A nanobody on a trafficking protein: learning an interface one step at a time

The surface that this binder covers is mostly helical, with the edge of a strand beside it. Greasy and aromatic side chains make up much of it, and a few acidic residues add negative charge. It belongs to the trafficking protein particle complex subunit 2-like protein from Rhabditida, a relative of proteins that help tether transport vesicles to membranes. The binder is a nanobody, a single antibody domain that reaches its target mainly through three loops, CDR1, CDR2 and CDR3. All structures and outcomes described here are computed predictions, not laboratory measurements.

Target sequence: MVISVAIITKESSPLYLNVSEKESSREFDIQMFIYCSLDIVDEKVFGANKTLELYLGPLISDQNFKSFGYVTSTNVKMIIVTEVGDISLKDQDIRSMFKRLHSAYCNSLSNPFYVPGQLIKSKVLDETVKEIFAT

Starting binder sequence: QVQLQESGGGLVQAGGSLRLSCAASGSSSGARAHGWYRQAPGKQRELVAAIFKSGITIYANSVKGRFTISRDNAANTVYLQMNSLKPEDTAVYYCNVRSYTEGGHLKSYWGQGTQVTVSS

Here is the predicted structure of the unmutated complex.
């Protein structure tokens, strides 16, 4: 089950963070987990094992959570956090979620009232994330 | 393996200050985050502050502006500066390290805890 979605700048500032209602009591622990994952994103983007794909795959796991990564050509980092051991979520499901998330992110940037660097407030992004949580 | 030793707790009057220290020994090359948690009697353990390998810090809302987490890499020590202490800050404070293992898993290591008591 997907429990959190984050969009984070190349400077590691959050643009969007949503935690599933069921997991709201653990929001701080989930933020800790997301920030720990960012080191692995940098390693996959700049390290010896570079990828040409935007989708980075699994990043880290602990006894509760597992993270997956995706990075845009402008170095915006996207993180999806799932419960550990959810065998119903296949790699292709996670890839599809990132594709939808990336599209919704790009849509949010078309808003002429959006100020770059600020938290994103987007109905389309919120609805996309709701659908991801329901998957 | 990482071993953690907390120090600096004690009794202090409300409005006072304390500085907690967490000295780490053993290999810490895989460390991703250092944190301070606290547990008051009858309450669940809660995260107070964390500092990440990147230098980013996060704080619980109840301590923002009063507490500061910092790290001295040469001393292998993490600090929690606690100012403007309130009776509700009374708890056992635990140091935590989250370290990346060879299997791609993040593992938590905990200290023994140090008591902080804030009298009114």
């Amino acid at each position: 089950m997907v429990i959190s979605v984050a969009i984070i700048t190349k400077e590691s500032s959050p643009l969007y963070l949503n935690v599933s209602e069921k997991e709201s009591s653990r929001e701080f622990d989930i933020q800790m987990f997301i920030y720990c994952s960012l080191d692995i994103v940098d390693e996959k983007v700049f390290g010896a094992n570079k990828t040409l794909e935007l989708y980075l795959g699994p990043l880290i796991s602990d006894q509760n959570f597992k993270s997956f990564g995706y990075v845009t050509s402008t170095n915006v980092k996207m993180i999806i956090v799932t419960e550990v051991g959810d065998i119903s979520l296949k790699d292709q499901d996670i890839r599809s979620m990132f594709k939808r998330l990336h599209s919704a992110y790009c849509n949010s940037l078309s808003n002429p009232f959006y100020v770059p660097g600020q938290l994103i407030k987007s109905k389309v992004l919120d609805e996309t994330v709701k659908e991801i949580f329901a998957t | 393996q990482v071993q953690l030793q907390e120090s600096g707790g004690g009794l202090v009057q409300a409005g006072g200050s304390l500085r907690l220290s967490c000295a780490a020994s053993g290999s810490s090359s895989g460390a991703r985050a250092h944190g301070w948690y606290r547990q008051a009697p009858g309450k669940q353990r809660e995260l107070v502050a964390a500092i990440f390998k990147s230098g980013i810090t996060i704080y619980a809302n109840s301590v923002k502006g009063r507490f500061t987490i910092s790290r001295d890499n040469a001393a292998n020590t993490v600090y929690l500066q606690m100012n403007s202490l309130k009776p509700e800050d009374t708890a056992v404070y635990y140091c935590n390290v989250r370290s990346y293992t060879e299997g791609g898993h993040l593992k938590s290591y905990w200290g023994q805890g140090t008591q902080v008591t804030v009298s009114s």

Residues are numbered sequentially along each chain as shown. On the target, helical residues F28, M32, Y35, C36 and I40 form the greasy ground, D39 and E43 supply negative charge, and I60 and S61 lie on the strand. In the starting binder, R32 in CDR1 touches C36 and forms a salt bridge with D39. From CDR2, A50 and F52 lie on M32, K53 sits by D39, and I56 and I58 touch Y35. From CDR3, R98 reaches M32, Y100 lies against I40 and I60, and L106 touches C36 while its backbone hydrogen-bonds with the backbone of S61. This design is the first template, and each step mutates the best design so far.

The first step combines A50M in CDR2 with L106Y in CDR3. The pair is predicted to destabilize the complex, so the template stays as it is. M50 still rests on target M32, and Y106 keeps both its contact with C36 and its backbone hydrogen bond with S61. What disappears is a hydrogen bond from the neighboring binder residue H105 to S61. Both new side chains are larger, so crowding is a possible cause, but the step cannot say which one matters.

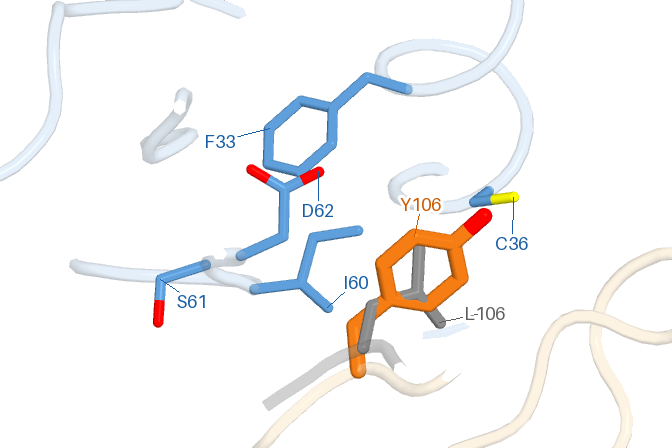
Close-up of L106Y near target residues F33, C36, I60, S61 and D62, with the old side chain in gray, the new one in orange and the target's residues in blue. Only one of the repeated predictions is pictured each time, with dashes for its possible hydrogen bonds; some don't hold up in repeat predictions, and the text doesn't count them.

The second step makes two mutations in CDR2, K53R and I58L. Together they are expected to enhance affinity, and both enter the template. R53 stays beside target D39, as K53 did, and keeps the positive charge that suits an acidic neighbor. At position 58 the contact moves from Y35 to Q31. These changes are modest, and the contacts do not show clearly where the gain comes from.

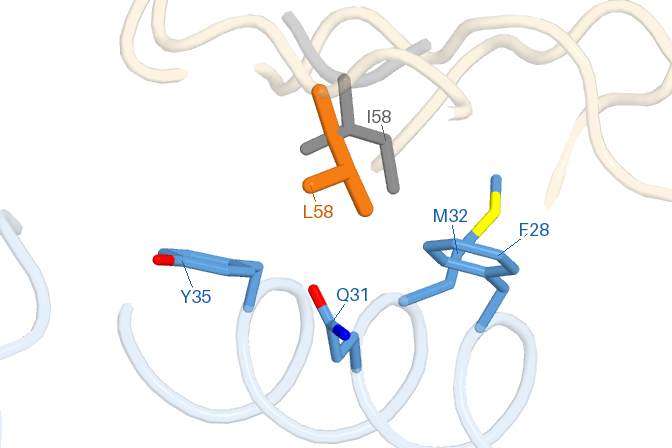
Close-up of I58L near target residues F28, Q31, M32 and Y35.

Next come F52M in CDR2 and K107V in CDR3. This pair scores above the template and replaces it. F52 touches M32, Y35 and C36 on the target; M52 keeps the first two and gives up C36. Binder residues A33 and L58 now reach M32 as well, while R53 loses its contact with D39. Perhaps the slimmer methionine stays greasy enough for this ground while leaving its neighbors more room. Residue 107 has no lasting contact with the target before or after, so its share is unknown.

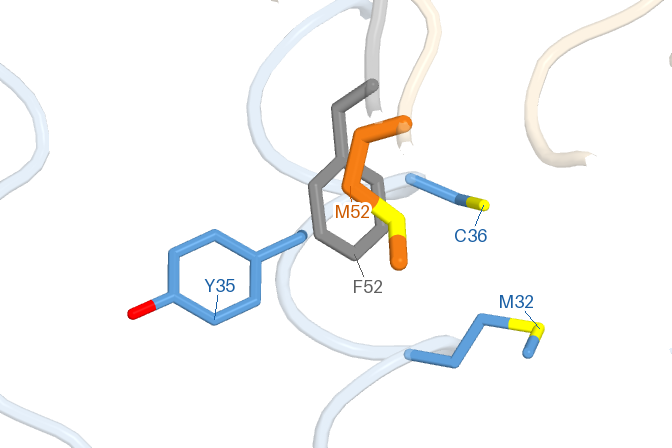
Close-up of F52M near target residues M32, Y35 and C36.

The fourth step is a single mutation in CDR1, R32L. It is predicted to be beneficial, and L32 joins the template. The old arginine touches C36 and forms salt bridges with D39 and E43. The leucine gives up those charge pairs and lies against C36, D39 and I40. Meanwhile, R53 in CDR2 forms salt bridges with both D39 and E43, and L58 gains F28. Some contacts go too, among them a salt bridge from R98 to D29. A likely reading is that leucine suits the greasy side of this spot while R53 takes over the acidic side.

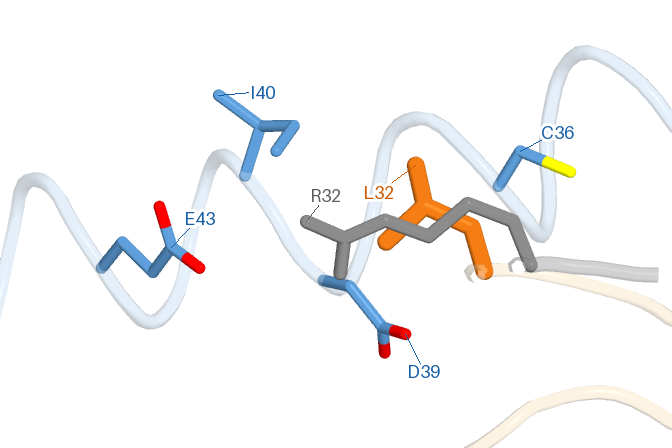
Close-up of R32L near target residues C36, D39, I40 and E43.

The next step pairs L32V in CDR1 with R53E in CDR2. It scores far below the template, which is kept. V32 still touches C36 and D39 but no longer reaches I40. R53 had salt bridges with D39 and E43, whereas E53 has only a fleeting contact with D39. Placing a negative charge near two acids should cause repulsion, which probably accounts for part of the loss, although the shorter valine may contribute.

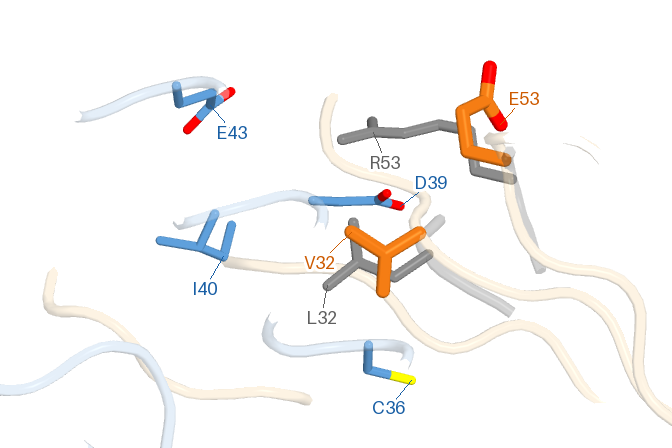
Close-up of L32V and R53E near target residues C36, D39, I40 and E43.

The sixth step changes one residue in CDR2, L58R. It is predicted to be strongly deleterious, and the template does not change. By now L58 lies among F28, M32 and Y35. R58 keeps F28 and gains a hydrogen bond to Q31, but loses M32 and Y35. Elsewhere, A60 lets go of F28, and R98 loses both M32 and a salt bridge with D62. The simplest inference is that a charged side chain is a poor match for this greasy spot, and that one hydrogen bond does not make up for it.

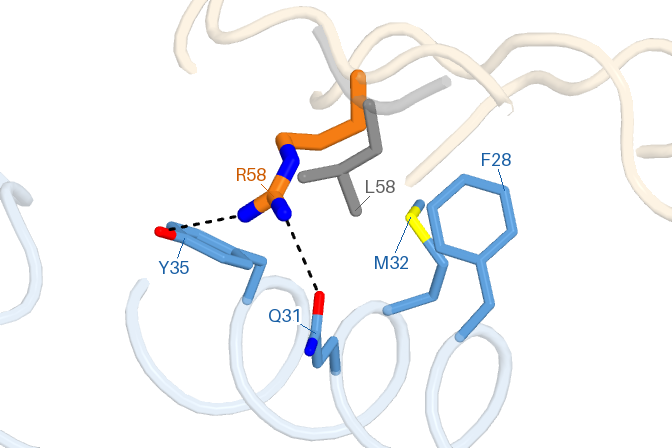
Close-up of L58R near target residues F28, Q31, M32 and Y35.

In the seventh step, I56L in CDR2 is tried with L106Y in CDR3. The pair is predicted to destabilize the complex severely, so neither mutation is kept. L56 still touches Y35, just as I56 did. Y106 keeps F33 and the backbone hydrogen bond with S61, but trades C36 for I60 and D62. Farther away, R53 loses its salt bridge with E43, R98 loses the one with D62, and A60 leaves F28. The bulkier, more polar tyrosine may fit poorly where leucine sat, though the two mutations are not separated.

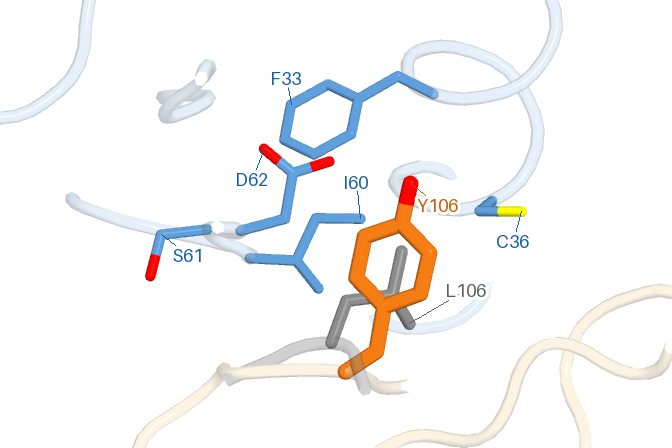
Close-up of L106Y near target residues F33, C36, I60, S61 and D62.

The eighth step stays in CDR3 with Y100R and L106P. It scores far below the template, which stands. In the template, Y100 lies against I40 and I60, while L106 touches F33 and C36 and holds its backbone hydrogen bond with S61. The model cannot place either replacement with confidence, so no new contacts can be read. Swapping an aromatic side chain for a charged one between two isoleucines may well hurt, but the proline could be equally to blame.

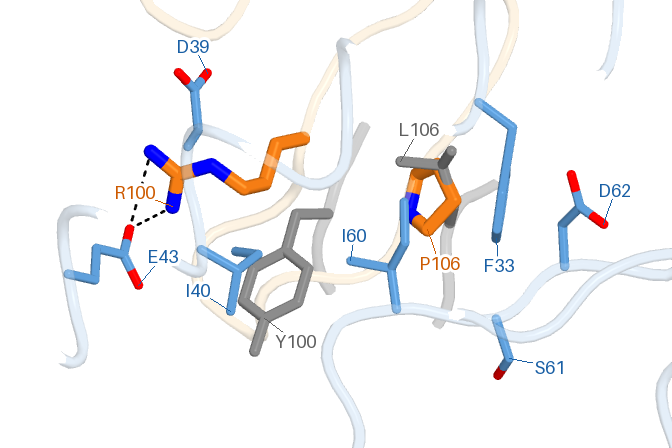
Close-up of Y100R and L106P near target residues F33, D39, I40, E43, I60, S61 and D62.

Step nine combines S54G in CDR2 with R98K in CDR3. The pair is predicted to be neutral, and the template is retained. Residue 54 hardly meets D39 with either side chain. K98 still rests on M32 but lacks the salt bridge that R98 forms with D62, while I56 picks up a contact with S12. That salt bridge, then, may count for little in the prediction.

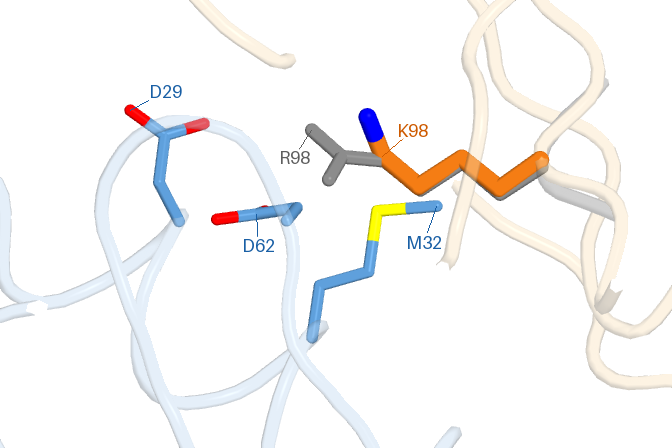
Close-up of R98K near target residues D29, M32 and D62.

The tenth step makes three mutations at once: T57R in CDR2, and T101F and S108G in CDR3. The set is expected to enhance affinity, and all three are carried forward. None of these positions has a lasting contact with the target, before or after. In fact, the salt bridge from R98 to D62 and the hydrogen bond from H105 to S61 both vanish. The contacts do not explain the gain, and nothing here shows which mutation provides it.

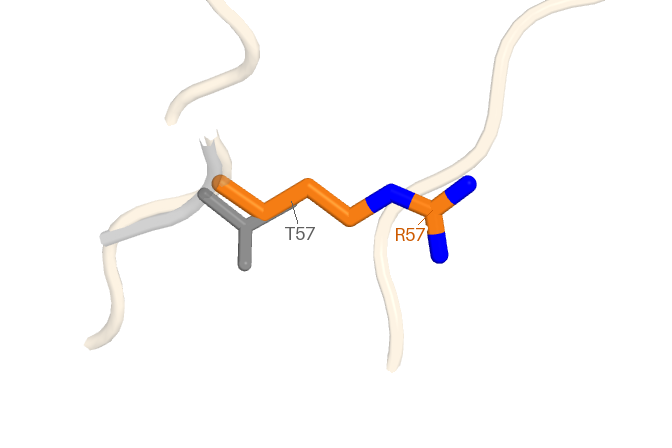
Close-up of T57R, with no target residue close enough to be drawn.

Step eleven tries Y100L and H105R, both in CDR3. The result is level with the template, which remains. L100 keeps I40 but loses I60, and residue 105 only grazes S61 whether it is histidine or arginine. L32 also lets go of I40. Leucine is greasy like the isoleucines it faces, which may be why losing the aromatic ring costs so little.

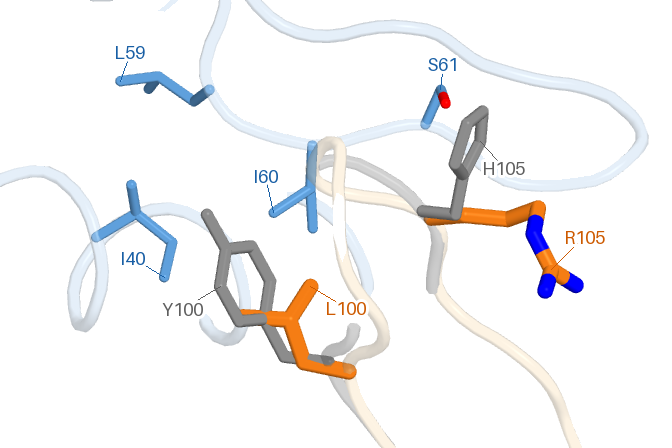
Close-up of Y100L and H105R near target residues I40, L59, I60 and S61.

The next step repeats Y100L and H105R and adds E102P, also in CDR3. It too is predicted to be neutral, and the template holds. The contacts change as they did in the previous step. Residue 102 has no lasting contact with the target as glutamate or as proline, which fits the lack of any visible effect.

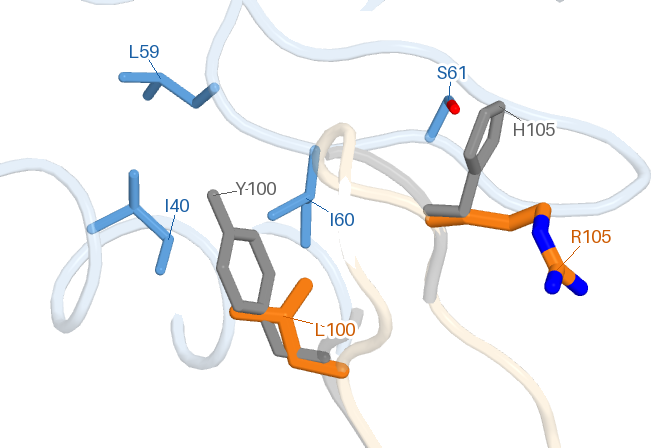
Close-up of Y100L and H105R near target residues I40, L59, I60 and S61.

Step thirteen joins G30N in CDR1 to Y100L in CDR3. There is no predicted change in affinity, and the template is unchanged. This time L100 keeps both I40 and I60. The salt bridge from R98 to D62 and the hydrogen bond from H105 to S61 return, while L32 loses I40. Residue 30 does not meet the target in either form. The regained polar contacts bring no predicted gain, so they may be worth little here.

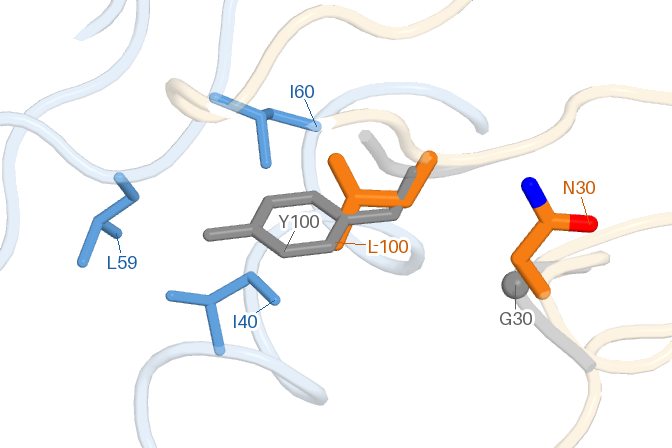
Close-up of G30N and Y100L near target residues I40, L59 and I60.

Step fourteen leaves Y100 in place and tests E102P with H105R. It scores neither above nor below the template, which stays. P102 remains clear of the target, R105 only brushes S61, and R98 regains its salt bridge with D62. With so little altered at the interface, a neutral result is unsurprising.

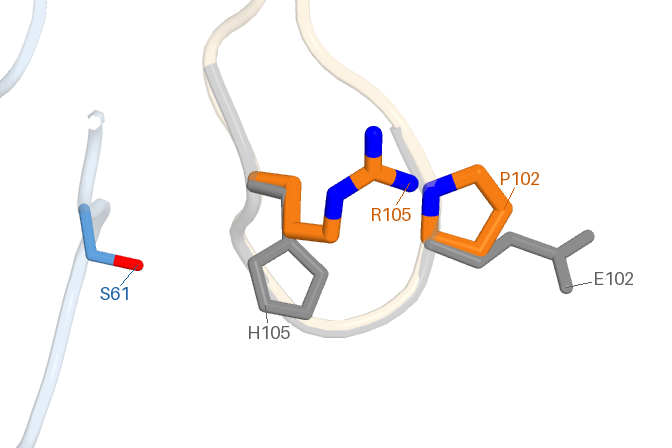
Close-up of E102P and H105R near target residue S61.

Step fifteen is a single mutation in CDR2, R53G. It is predicted to be deleterious, and R53 is kept. The arginine's salt bridges with D39 and E43 are gone, leaving G53 with a marginal contact to D39, while I56 gains S12. Glycine has no side chain to carry a charge, so the loss of those two charge pairs is the probable reason.

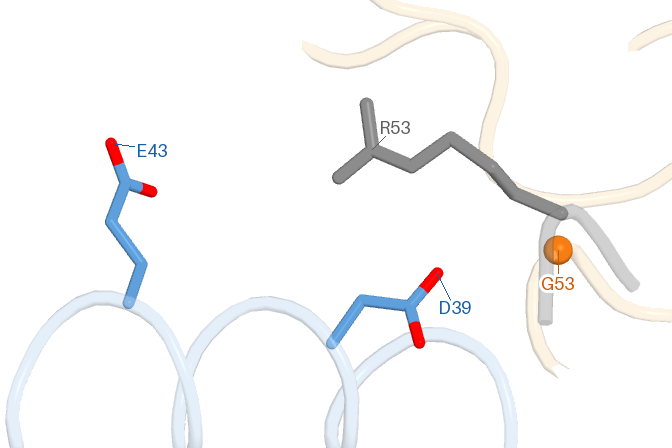
Close-up of R53G near target residues D39 and E43.

Step sixteen brings together A31I in CDR1 with Y100L and H105R in CDR3. The trio is expected to leave affinity about where it was, and the template stands. I31 finds no lasting contact, L100 again keeps I40 without I60, and R105 still only skims S61. L32 exchanges I40 for D39. An added greasy side chain that does not reach the target has little to offer.

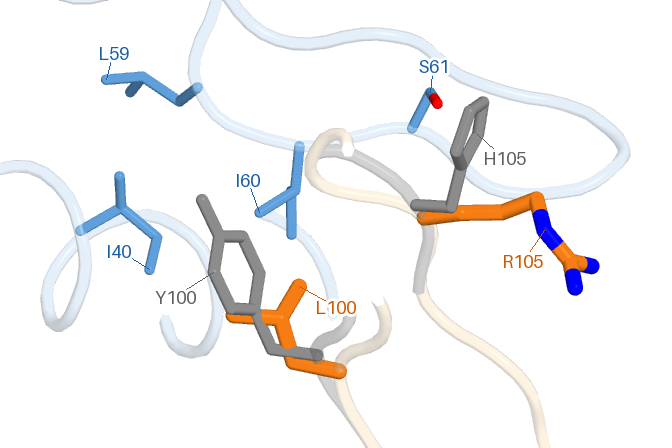
Close-up of Y100L and H105R near target residues I40, L59, I60 and S61.

The best design overall is therefore the template formed at the tenth step. It carries R32L, F52M, K53R, T57R, I58L, T101F, K107V and S108G, and is predicted to be far better than the starting design.

Final binder sequence: QVQLQESGGGLVQAGGSLRLSCAASGSSSGALAHGWYRQAPGKQRELVAAIMRSGIRLYANSVKGRFTISRDNAANTVYLQMNSLKPEDTAVYYCNVRSYFEGGHLVGYWGQGTQVTVSS

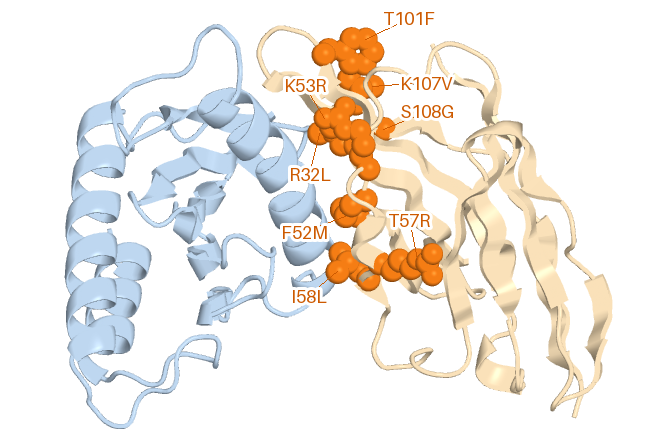
The whole final complex, with the target in pale blue, the binder in pale orange and the side chains that differ from the start as orange spheres.

What does this target want from a binder? The predictions favor greasy side chains over the helix, with one well-placed positive charge beside them. Position 58 is the clearest case: leucine sits among F28, M32 and Y35, and arginine there is strongly disfavored. Position 32 favors leucine over arginine. Position 53 calls for arginine, facing D39 and E43; glycine is worse, and glutamate appears in a pair that does far worse. Methionine at 52 arrives in a favorable pair, so its own contribution is less certain.

At position 106, leucine seems the safe choice, since tyrosine and proline appear only in losing combinations, though never alone. Position 100 accepts tyrosine or leucine in the combinations tried, while arginine is found only in a poor pair. The polar contacts of R98 with D62 and H105 with S61 come and go without tracking the outcome, so they are weak guides. Finally, T57R, T101F and S108G are a reminder that residues away from the interface can accompany a predicted gain that contacts alone do not explain.